The target is the mitochondrial import inner membrane translocase subunit Tim21, from rosids.

Target sequence: MFVAGYKIFNKALKRVQDDAQVRMRVGYPITGYGQESRNRAARQRIPNRIWHDEEGVEHVEVNFYIRGPHGAGKVFAEMFNDQADKQWKYTYLIVQIQAPSQAQLILESYLPSYNAAN

Starting nanobody, numbered sequentially rather than by an antibody scheme: QVQLQESGGGLVQPGGSLRLSCSASGSRHVRLVDGWYRQALGKQRELVANIDMDYEPKYIDSVKGRFTISRDNAKNMVYLQMNSLKPEDTAVYFCNARIISLSGGPENYDYWGQGTQVTVSS

Backbone model:
Amino acid sequence: MFVAGYKIFNKALKRVQDDAQVRMRVGYPITGYGQESRNRAARQRIPNRIWHDEEGVEHVEVNFYIRGPHGAGKVFAEMFNDQADKQWKYTYLIVQIQAPSQAQLILESYLPSYNAAN
Amino acid sequence: QVQLQESGGGLVQPGGSLRLSCSASGSRHVRLVDGWYRQALGKQRELVANIDMDYEPKYIDSVKGRFTISRDNAKNMVYLQMNSLKPEDTAVYFCNARIISLSGGPENYDYWGQGTQVTVSS
Repeated sequence: MFVAGYKIFNKALKRVQDDAQVRMRVGYPITGYGQESRNRAARQRIPNRIWHDEEGVEHVEVNFYIRGPHGAGKVFAEMFNDQADKQWKYTYLIVQIQAPSQAQLILESYLPSYNAAN
Repeated sequence: QVQLQESGGGLVQPGGSLRLSCSASGSRHVRLVDGWYRQALGKQRELVANIDMDYEPKYIDSVKGRFTISRDNAKNMVYLQMNSLKPEDTAVYFCNARIISLSGGPENYDYWGQGTQVTVSS
């Protein structure tokens, strides 16, 4: 059971589905899936990796495809469970629009504290 | 930015094994594709193995069943396990990653290591 991977996929997909720039480029509604396959079960398998860093923080990486009425793309997401508040936060959320024209959107990013600004 | 460094090359007898490692500094960057390429003397650089976003390893036919690519996210390492080595596997091996910077420039970057020599001979 990959509960953490499914949870992070759902969070990332919802954020992508709600993004105005993604909607403008691929349309709405937007569906998410894990593989390019005509097999429905295979499409719903979301590639993921789960690991703990040196400080014991849990990280979840998910990759998936999206498709809307006017276009399609790939999504790359990683979240970590912040030990300070036990909430999942994005390391990154990136959408690569593949159709109708190529574009790369960085929807979320977390910079280490040495890059933080007021 | 991101720097790739290979290690683990060397001289080995036919039938032997080597494990190549590729370290990447700047682990907060997104790795879209990880790959190993090789270039034998007098030949063009060729893909050997890669891992794409589906995490499914892919290999050229001549190494299938003998080589295994893997990624360790916690250590930010990519490996190429090479078993049953043959003289025709002799080449300089390069790790490659397509990476997105998270610090401002959204462009994809194609990063290469400096290469590590693998020599298979008696």

All structures and binding changes described here are computed predictions, not experimental observations.

The first round's change is S27G/P106N, and the predicted verdict is stabilizing for binding. In the binder's CDR3, P106 offers only a backbone hydrogen bond to target Q104. Asparagine keeps that bond, adds others to the same residue's side chain and backbone, and rests against target Q104 and I106. Position 27, in CDR1, makes no lasting contact either way, so the new amide is the likelier contributor, although neither substitution is tested alone. This variant becomes the current lead.

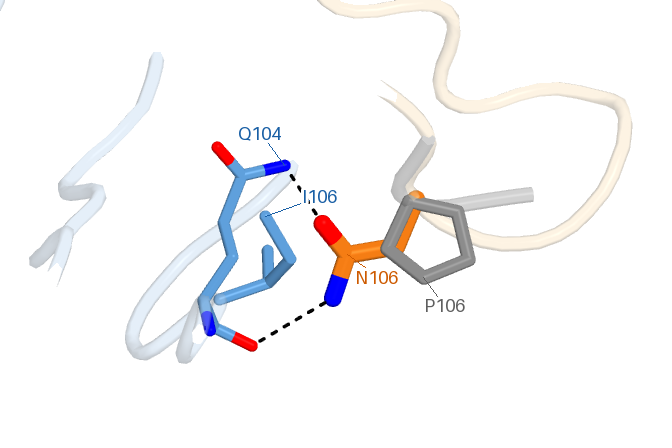
P106N beside target Q104 and I106, with the old side chain in gray, the new one in orange and target residues in blue. Throughout, dashed lines are the polar contacts of just the one model drawn; the text follows the consensus of the predictions, so the two can differ.

Next comes G26A/N108P, whose modelled binding is far weaker than the current lead's. Binder N108, in CDR3, hydrogen-bonds to target Q104, which proline only grazes. CDR1 position 26 has no steady contact before or after. The pose shifts, and binder M53 and N106 lose some contacts. Proline cannot donate a hydrogen bond and restricts the backbone, which may unsettle the loop. Neither substitution is kept.

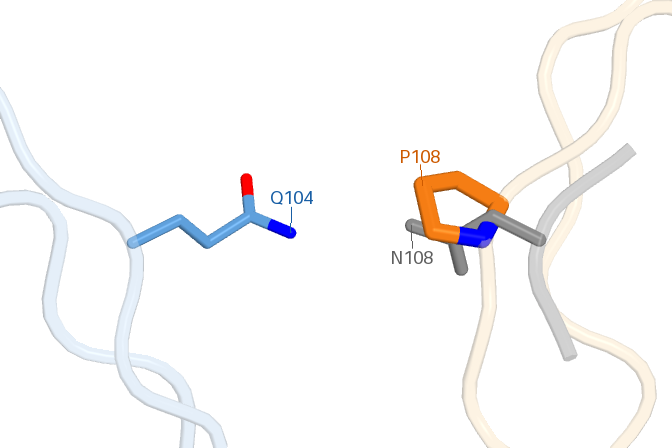
N108P near target Q104, with the old binder overlaid on the new pose.

The Y55E/E107Y variant is dropped, as it is predicted to bind far worse. In the current lead, Y55 of CDR2 lies against target P47, N48, R49 and N63 and hydrogen-bonds to E61 and N63, while E107 of CDR3 just brushes target Q104. The variant cannot be placed reliably, so its contacts are unknown. Trading a ring for a negative charge beside target E61 is a plausible cost.

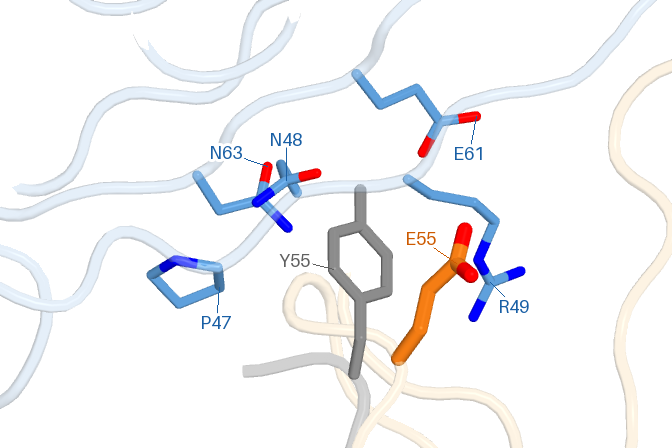
Y55E overlaid on the earlier pose, near target P47, N48, R49, E61 and N63.

Here is what M53R/I100L does: it greatly raises predicted affinity. Binder M53, in CDR2, lies against target N63, F64, Y65, K74 and F76. Arginine keeps the packing with N63 and F76 and a backbone hydrogen bond to N63, and adds a salt bridge to target E61, hydrogen bonds to N63 and Y92, and packing with E61 and Y92. Its long stem and charged tip seem suited to aromatic rings bordering an acid.

In CDR3, L100 keeps isoleucine's contact with target I94 and exchanges Q104 for the hydrophobic I106. The pose shifts, costing binder Y55 its packing with target P47 and N48 and its hydrogen bond to N63. The gain belongs to the pair of substitutions, and both join the current lead.

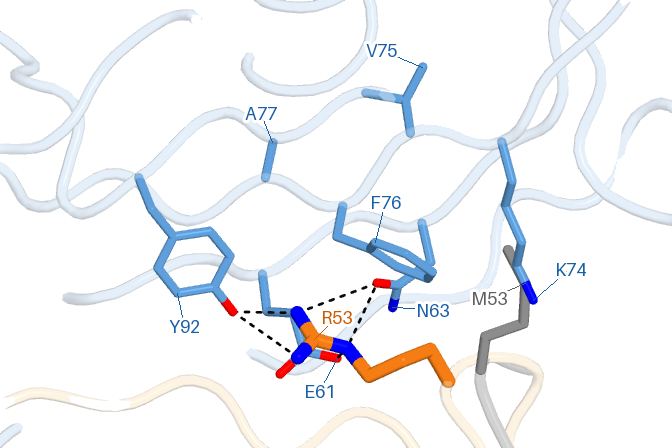
M53R among target E61, N63, K74, F76 and Y92.

With R53L/N106H, binding would probably be severely compromised. Binder L53 still touches target F76 and Y92 but loses all of arginine's polar bonds. Binder H106 leaves target Q104 and I106 for S109. In the shifted pose, binder D54 gains contact with target F76, while binder V30, L32 and L100 lose hydrophobic contacts. The new contacts apparently cannot replace the old, and the current lead stands.

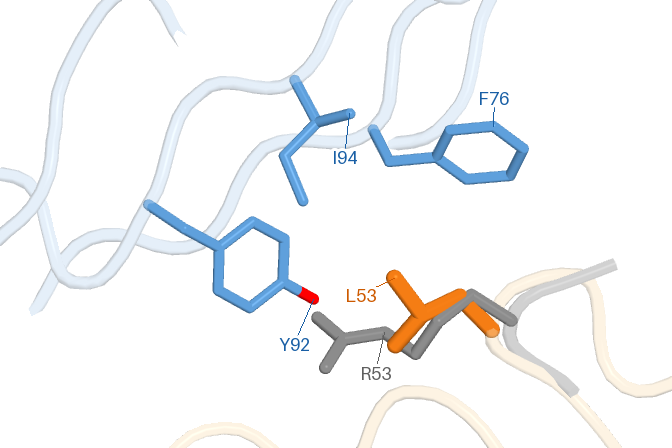
R53L near target F76, Y92 and I94, with the old binder overlaid on the new pose.

According to the model, D54S/N106D likely diminishes binding sharply. Binder D54, in CDR2, forms a salt bridge with target K74 and a hydrogen bond with Y65, and the short, neutral serine holds neither. Binder D106 retains only the backbone bond to target Q104, perhaps because aspartate lacks asparagine's side-chain donor. Either loss could matter, and the pair is set aside.

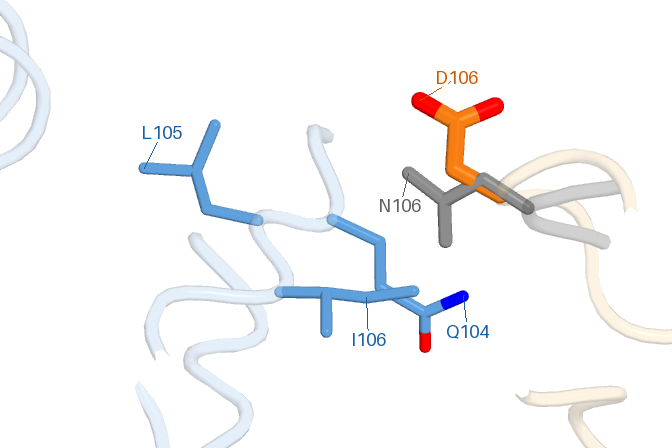
N106D beside target Q104, L105 and I106.

This round's change is L32Y/Y55R, and the computed verdict is strongly destabilizing for binding. L32, in CDR1, rests on target F76, whereas tyrosine hydrogen-bonds to target Q104. Binder Y55 touches target R49 and E61, but arginine finds no steady partner, possibly repelled by R49. The nanobody adopts a different pose, making blame hard to assign. The current lead is unchanged.

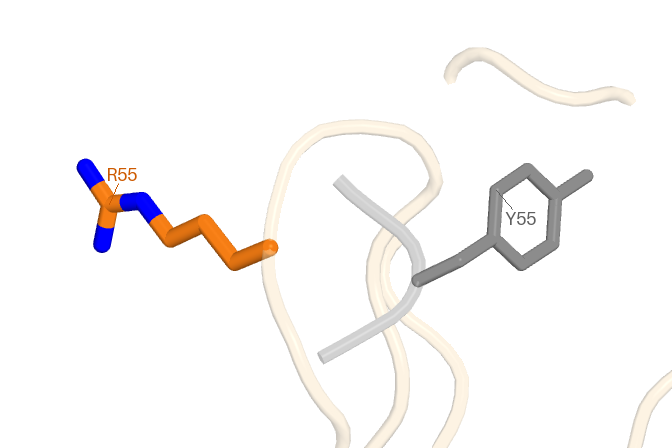
Y55R with the old binder overlaid on the new pose and no target residue near enough to draw.

For L32M/D54K, predicted binding is much weaker than that of the current lead, which stays. No trustworthy pose emerges. Lysine would put a positive charge where binder D54 pairs with target K74, suggesting repulsion, while the more flexible methionine might fit target F76 less well than leucine does.

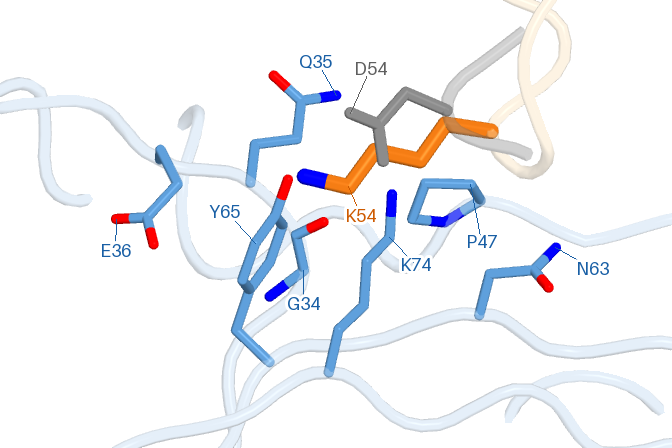
D54K overlaid on the earlier pose, near target Q35, N63, Y65 and K74.

The R53Y/Y55R variant is discarded, since it is expected to bind far worse. It swaps the arginine and tyrosine in CDR2, both of which bond to target E61 in the current lead. The model settles on no convincing arrangement, leaving no new contacts to interpret. The loop's composition is unchanged, so the placement of each group appears to matter.

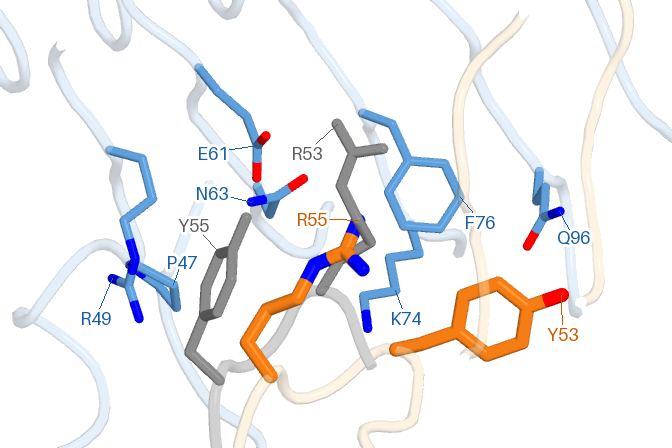
R53Y/Y55R overlaid on the earlier pose, near target R49, E61, N63 and F76.

What D54N/L102F does is lower predicted affinity steeply, so it is not kept. Asparagine preserves the shape of binder D54 but removes the charge that pairs with target K74. In CDR3, phenylalanine brings extra bulk where L102 meets target Y92. Lost charge and crowding are both plausible, but the pose is too uncertain to distinguish them.

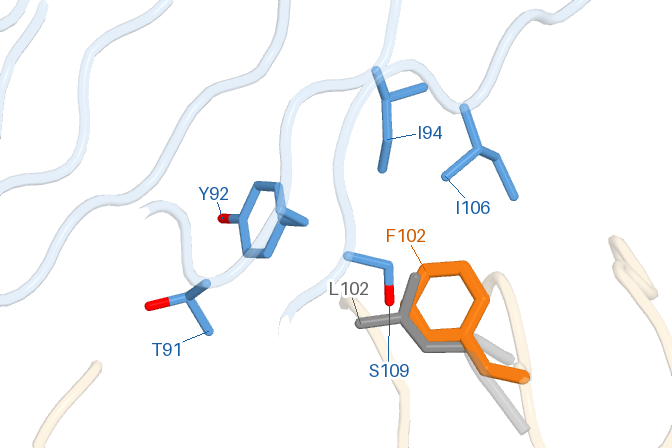
L102F overlaid on the earlier pose, near target T91, Y92, I94, I106 and S109.

If R53G/E56S were adopted, binding would probably be badly compromised. Binder G53 keeps the backbone bond to target N63 but has no side chain to reach E61, F76 or Y92. In CDR2, E56 has only a glancing contact with target Q35, and serine has none that lasts, making arginine's removal the likelier cause. Binder Y55 regains its earlier contacts, apparently without compensating. The current lead stays.

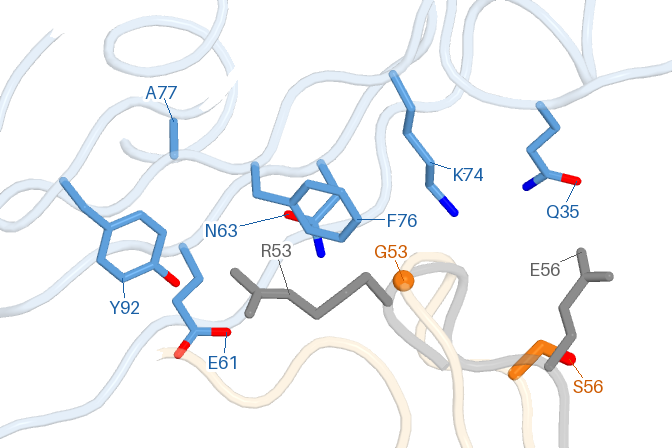
R53G/E56S with target Q35, E61, N63, F76 and Y92.

The model suggests that R53L/N106S greatly diminishes binding. Binder L53 retains the backbone bond to target N63 and contact with F76, but gives up E61 and Y92. Binder S106 holds neither target Q104 nor I106. As the pose shifts, binder L32 and L102 lose their aromatic partners. Leucine again seems an incomplete stand-in for arginine, though both of its rounds also alter position 106. The variant is left behind.

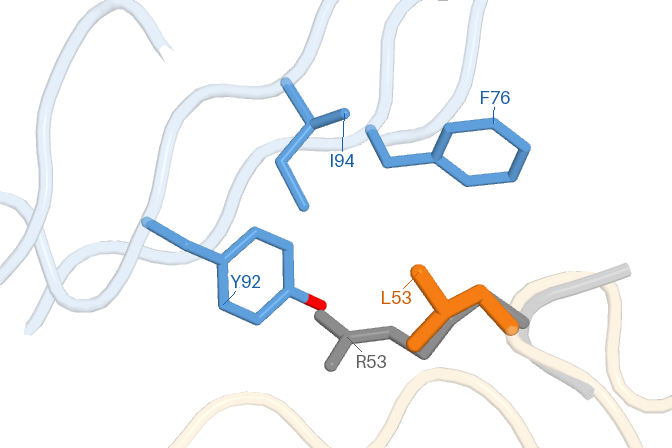
R53L beside target F76, Y92 and I94, with the old binder superimposed on the new pose.

The change is now V30F/R53T, and the predicted verdict is heavily destabilizing for binding. In CDR1, F30 keeps valine's contacts with target Y92 and I94 and adds F76, which binder L32 loses. Binder T53 keeps only target F76 and the backbone bond to N63. The shifted pose brings new contacts for binder R28, L100 and L102, yet these seem not to repay the loss of arginine's network. The current lead holds.

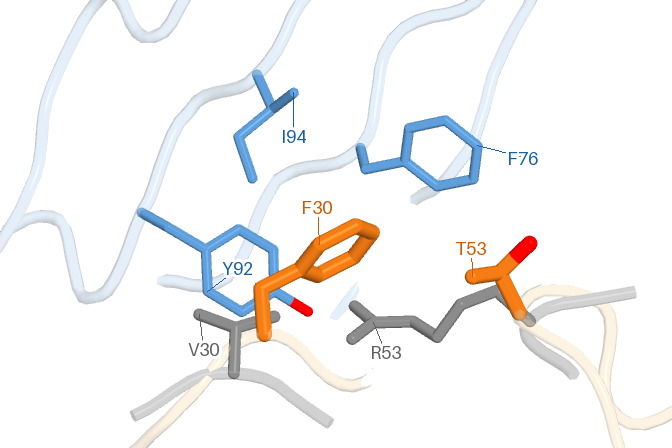
V30F/R53T near target F76, Y92 and I94, with the old binder overlaid on the new pose.

Assessed next is Y55W/L102I, with computed binding far weaker than the current lead's. Binder W55 spreads across target P47, N48, R49 and E61 but lacks tyrosine's hydrogen bond to E61. Binder I102 leaves target Y92 and merely skims I94, Q104 and I106. The pose moves, and binder R53 and N106 lose contacts. Even conservative substitutions can apparently disturb the fit elsewhere, and neither is retained.

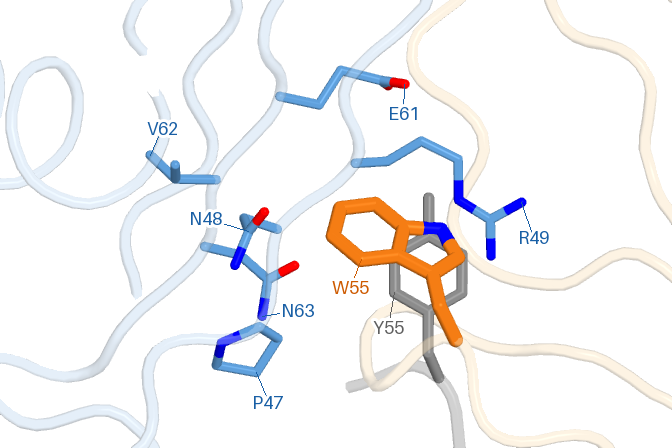
Y55W among target P47, N48, R49, E61 and N63.

The D54N/Y55L variant is dropped, with much poorer predicted binding. Binder N54 rests against target N63 instead of bonding to Y65 and K74, and binder L55 has no lasting contact. Binder R53 and N106 lose hydrogen bonds, while framework R71 approaches the likewise positive target R49. This suggests that the original CDR2 pair also helps position the rest of the nanobody.

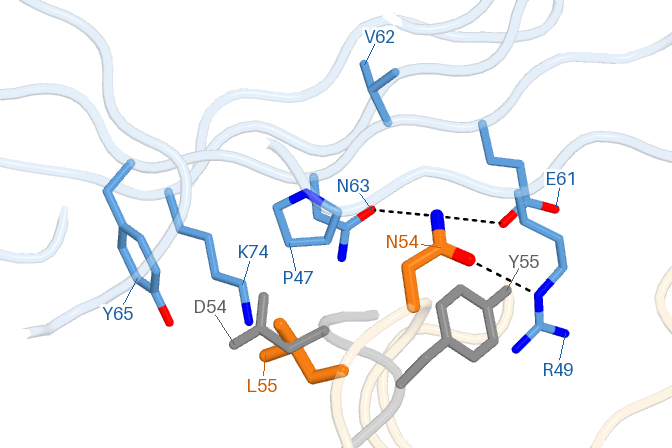
D54N/Y55L near target R49, E61, N63, Y65 and K74, with the old binder overlaid on the new pose.

Here is the modelled effect of Y55F/N108G: it lowers affinity by a wide margin. Binder F55 touches more of the target, including P47, N48 and N63, but has no hydroxyl to bond with E61. Binder G108 loses the hydrogen bond to target Q104. In the shifted pose, binder R53 loses its salt bridge and binder R71 nears target R49. Broader packing seems a poor trade for these polar bonds, and the current lead remains.

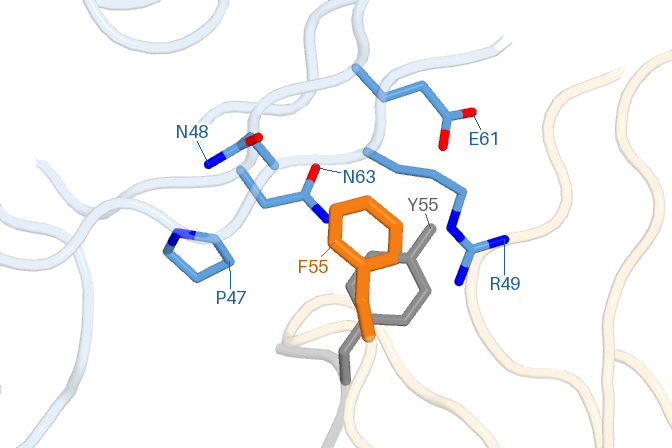
Y55F among target P47, N48, R49, E61 and N63.

Were D54R/L100S made, binding would probably be greatly impaired, so it is not carried forward. The variant has no dependable pose, and only the old contacts offer clues. Arginine reverses the charge facing target K74, and serine removes the hydrophobic side chain that covers target I94 and I106.

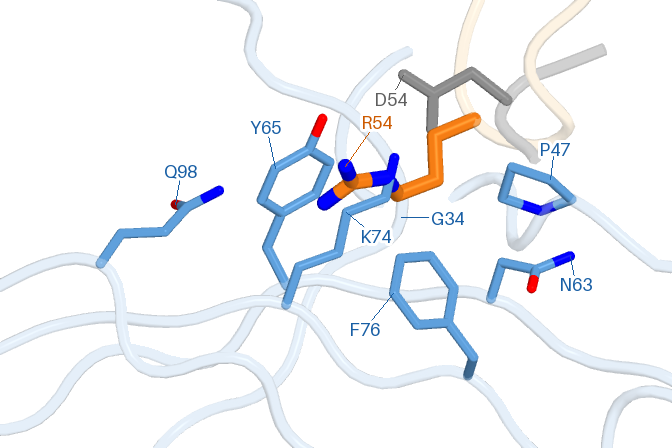
D54R overlaid on the earlier pose, near target N63, Y65, K74 and F76.

The best design overall is S27G/M53R/I100L/P106N, which has a confidently modelled interface and is predicted to bind far better than the starting nanobody.

Final sequence: QVQLQESGGGLVQPGGSLRLSCSASGGRHVRLVDGWYRQALGKQRELVANIDRDYEPKYIDSVKGRFTISRDNAKNMVYLQMNSLKPEDTAVYFCNARILSLSGGNENYDYWGQGTQVTVSS

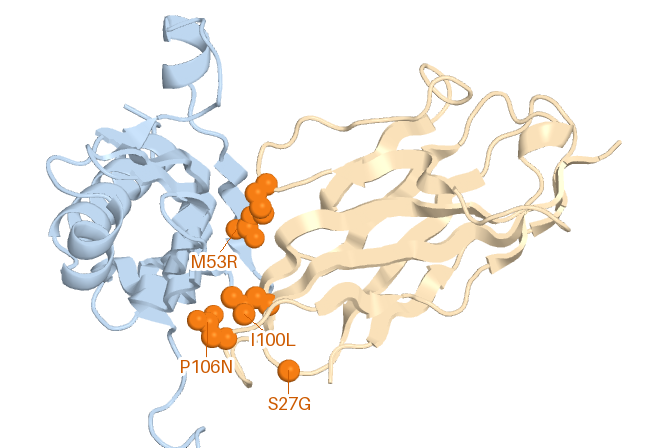
The whole final complex, with the target in pale blue, the binder in pale orange and side chains that differ from the start as orange spheres.

For this target, the predictions favor a precise polar pattern in CDR2. Arginine at binder position 53 pairs with target E61, bonds to N63 and Y92, and lies against F76. Aspartate at 54 meets target K74 and Y65, and tyrosine at 55 offers a ring to target R49 and a hydroxyl to E61. In CDR3, the favored design uses asparagines at 106 and 108 to hydrogen-bond with target Q104.

Around these, the predictions favor moderately sized hydrophobic side chains: binder V30, L32, L100 and L102 cover target F76, Y92, I94 and I106. Binder R28 touches target L111 and framework N73 and A74 touch target W51, though no round varies them.

Because substitutions come in pairs, each single-position preference is an inference. With that caution, the predictions argue against removing arginine at binder position 53, neutralizing or reversing the charge at 54, replacing tyrosine at 55, or giving up the CDR3 amides. Extra bulk or additional contacts are not predicted to help when they come at the expense of these polar bonds.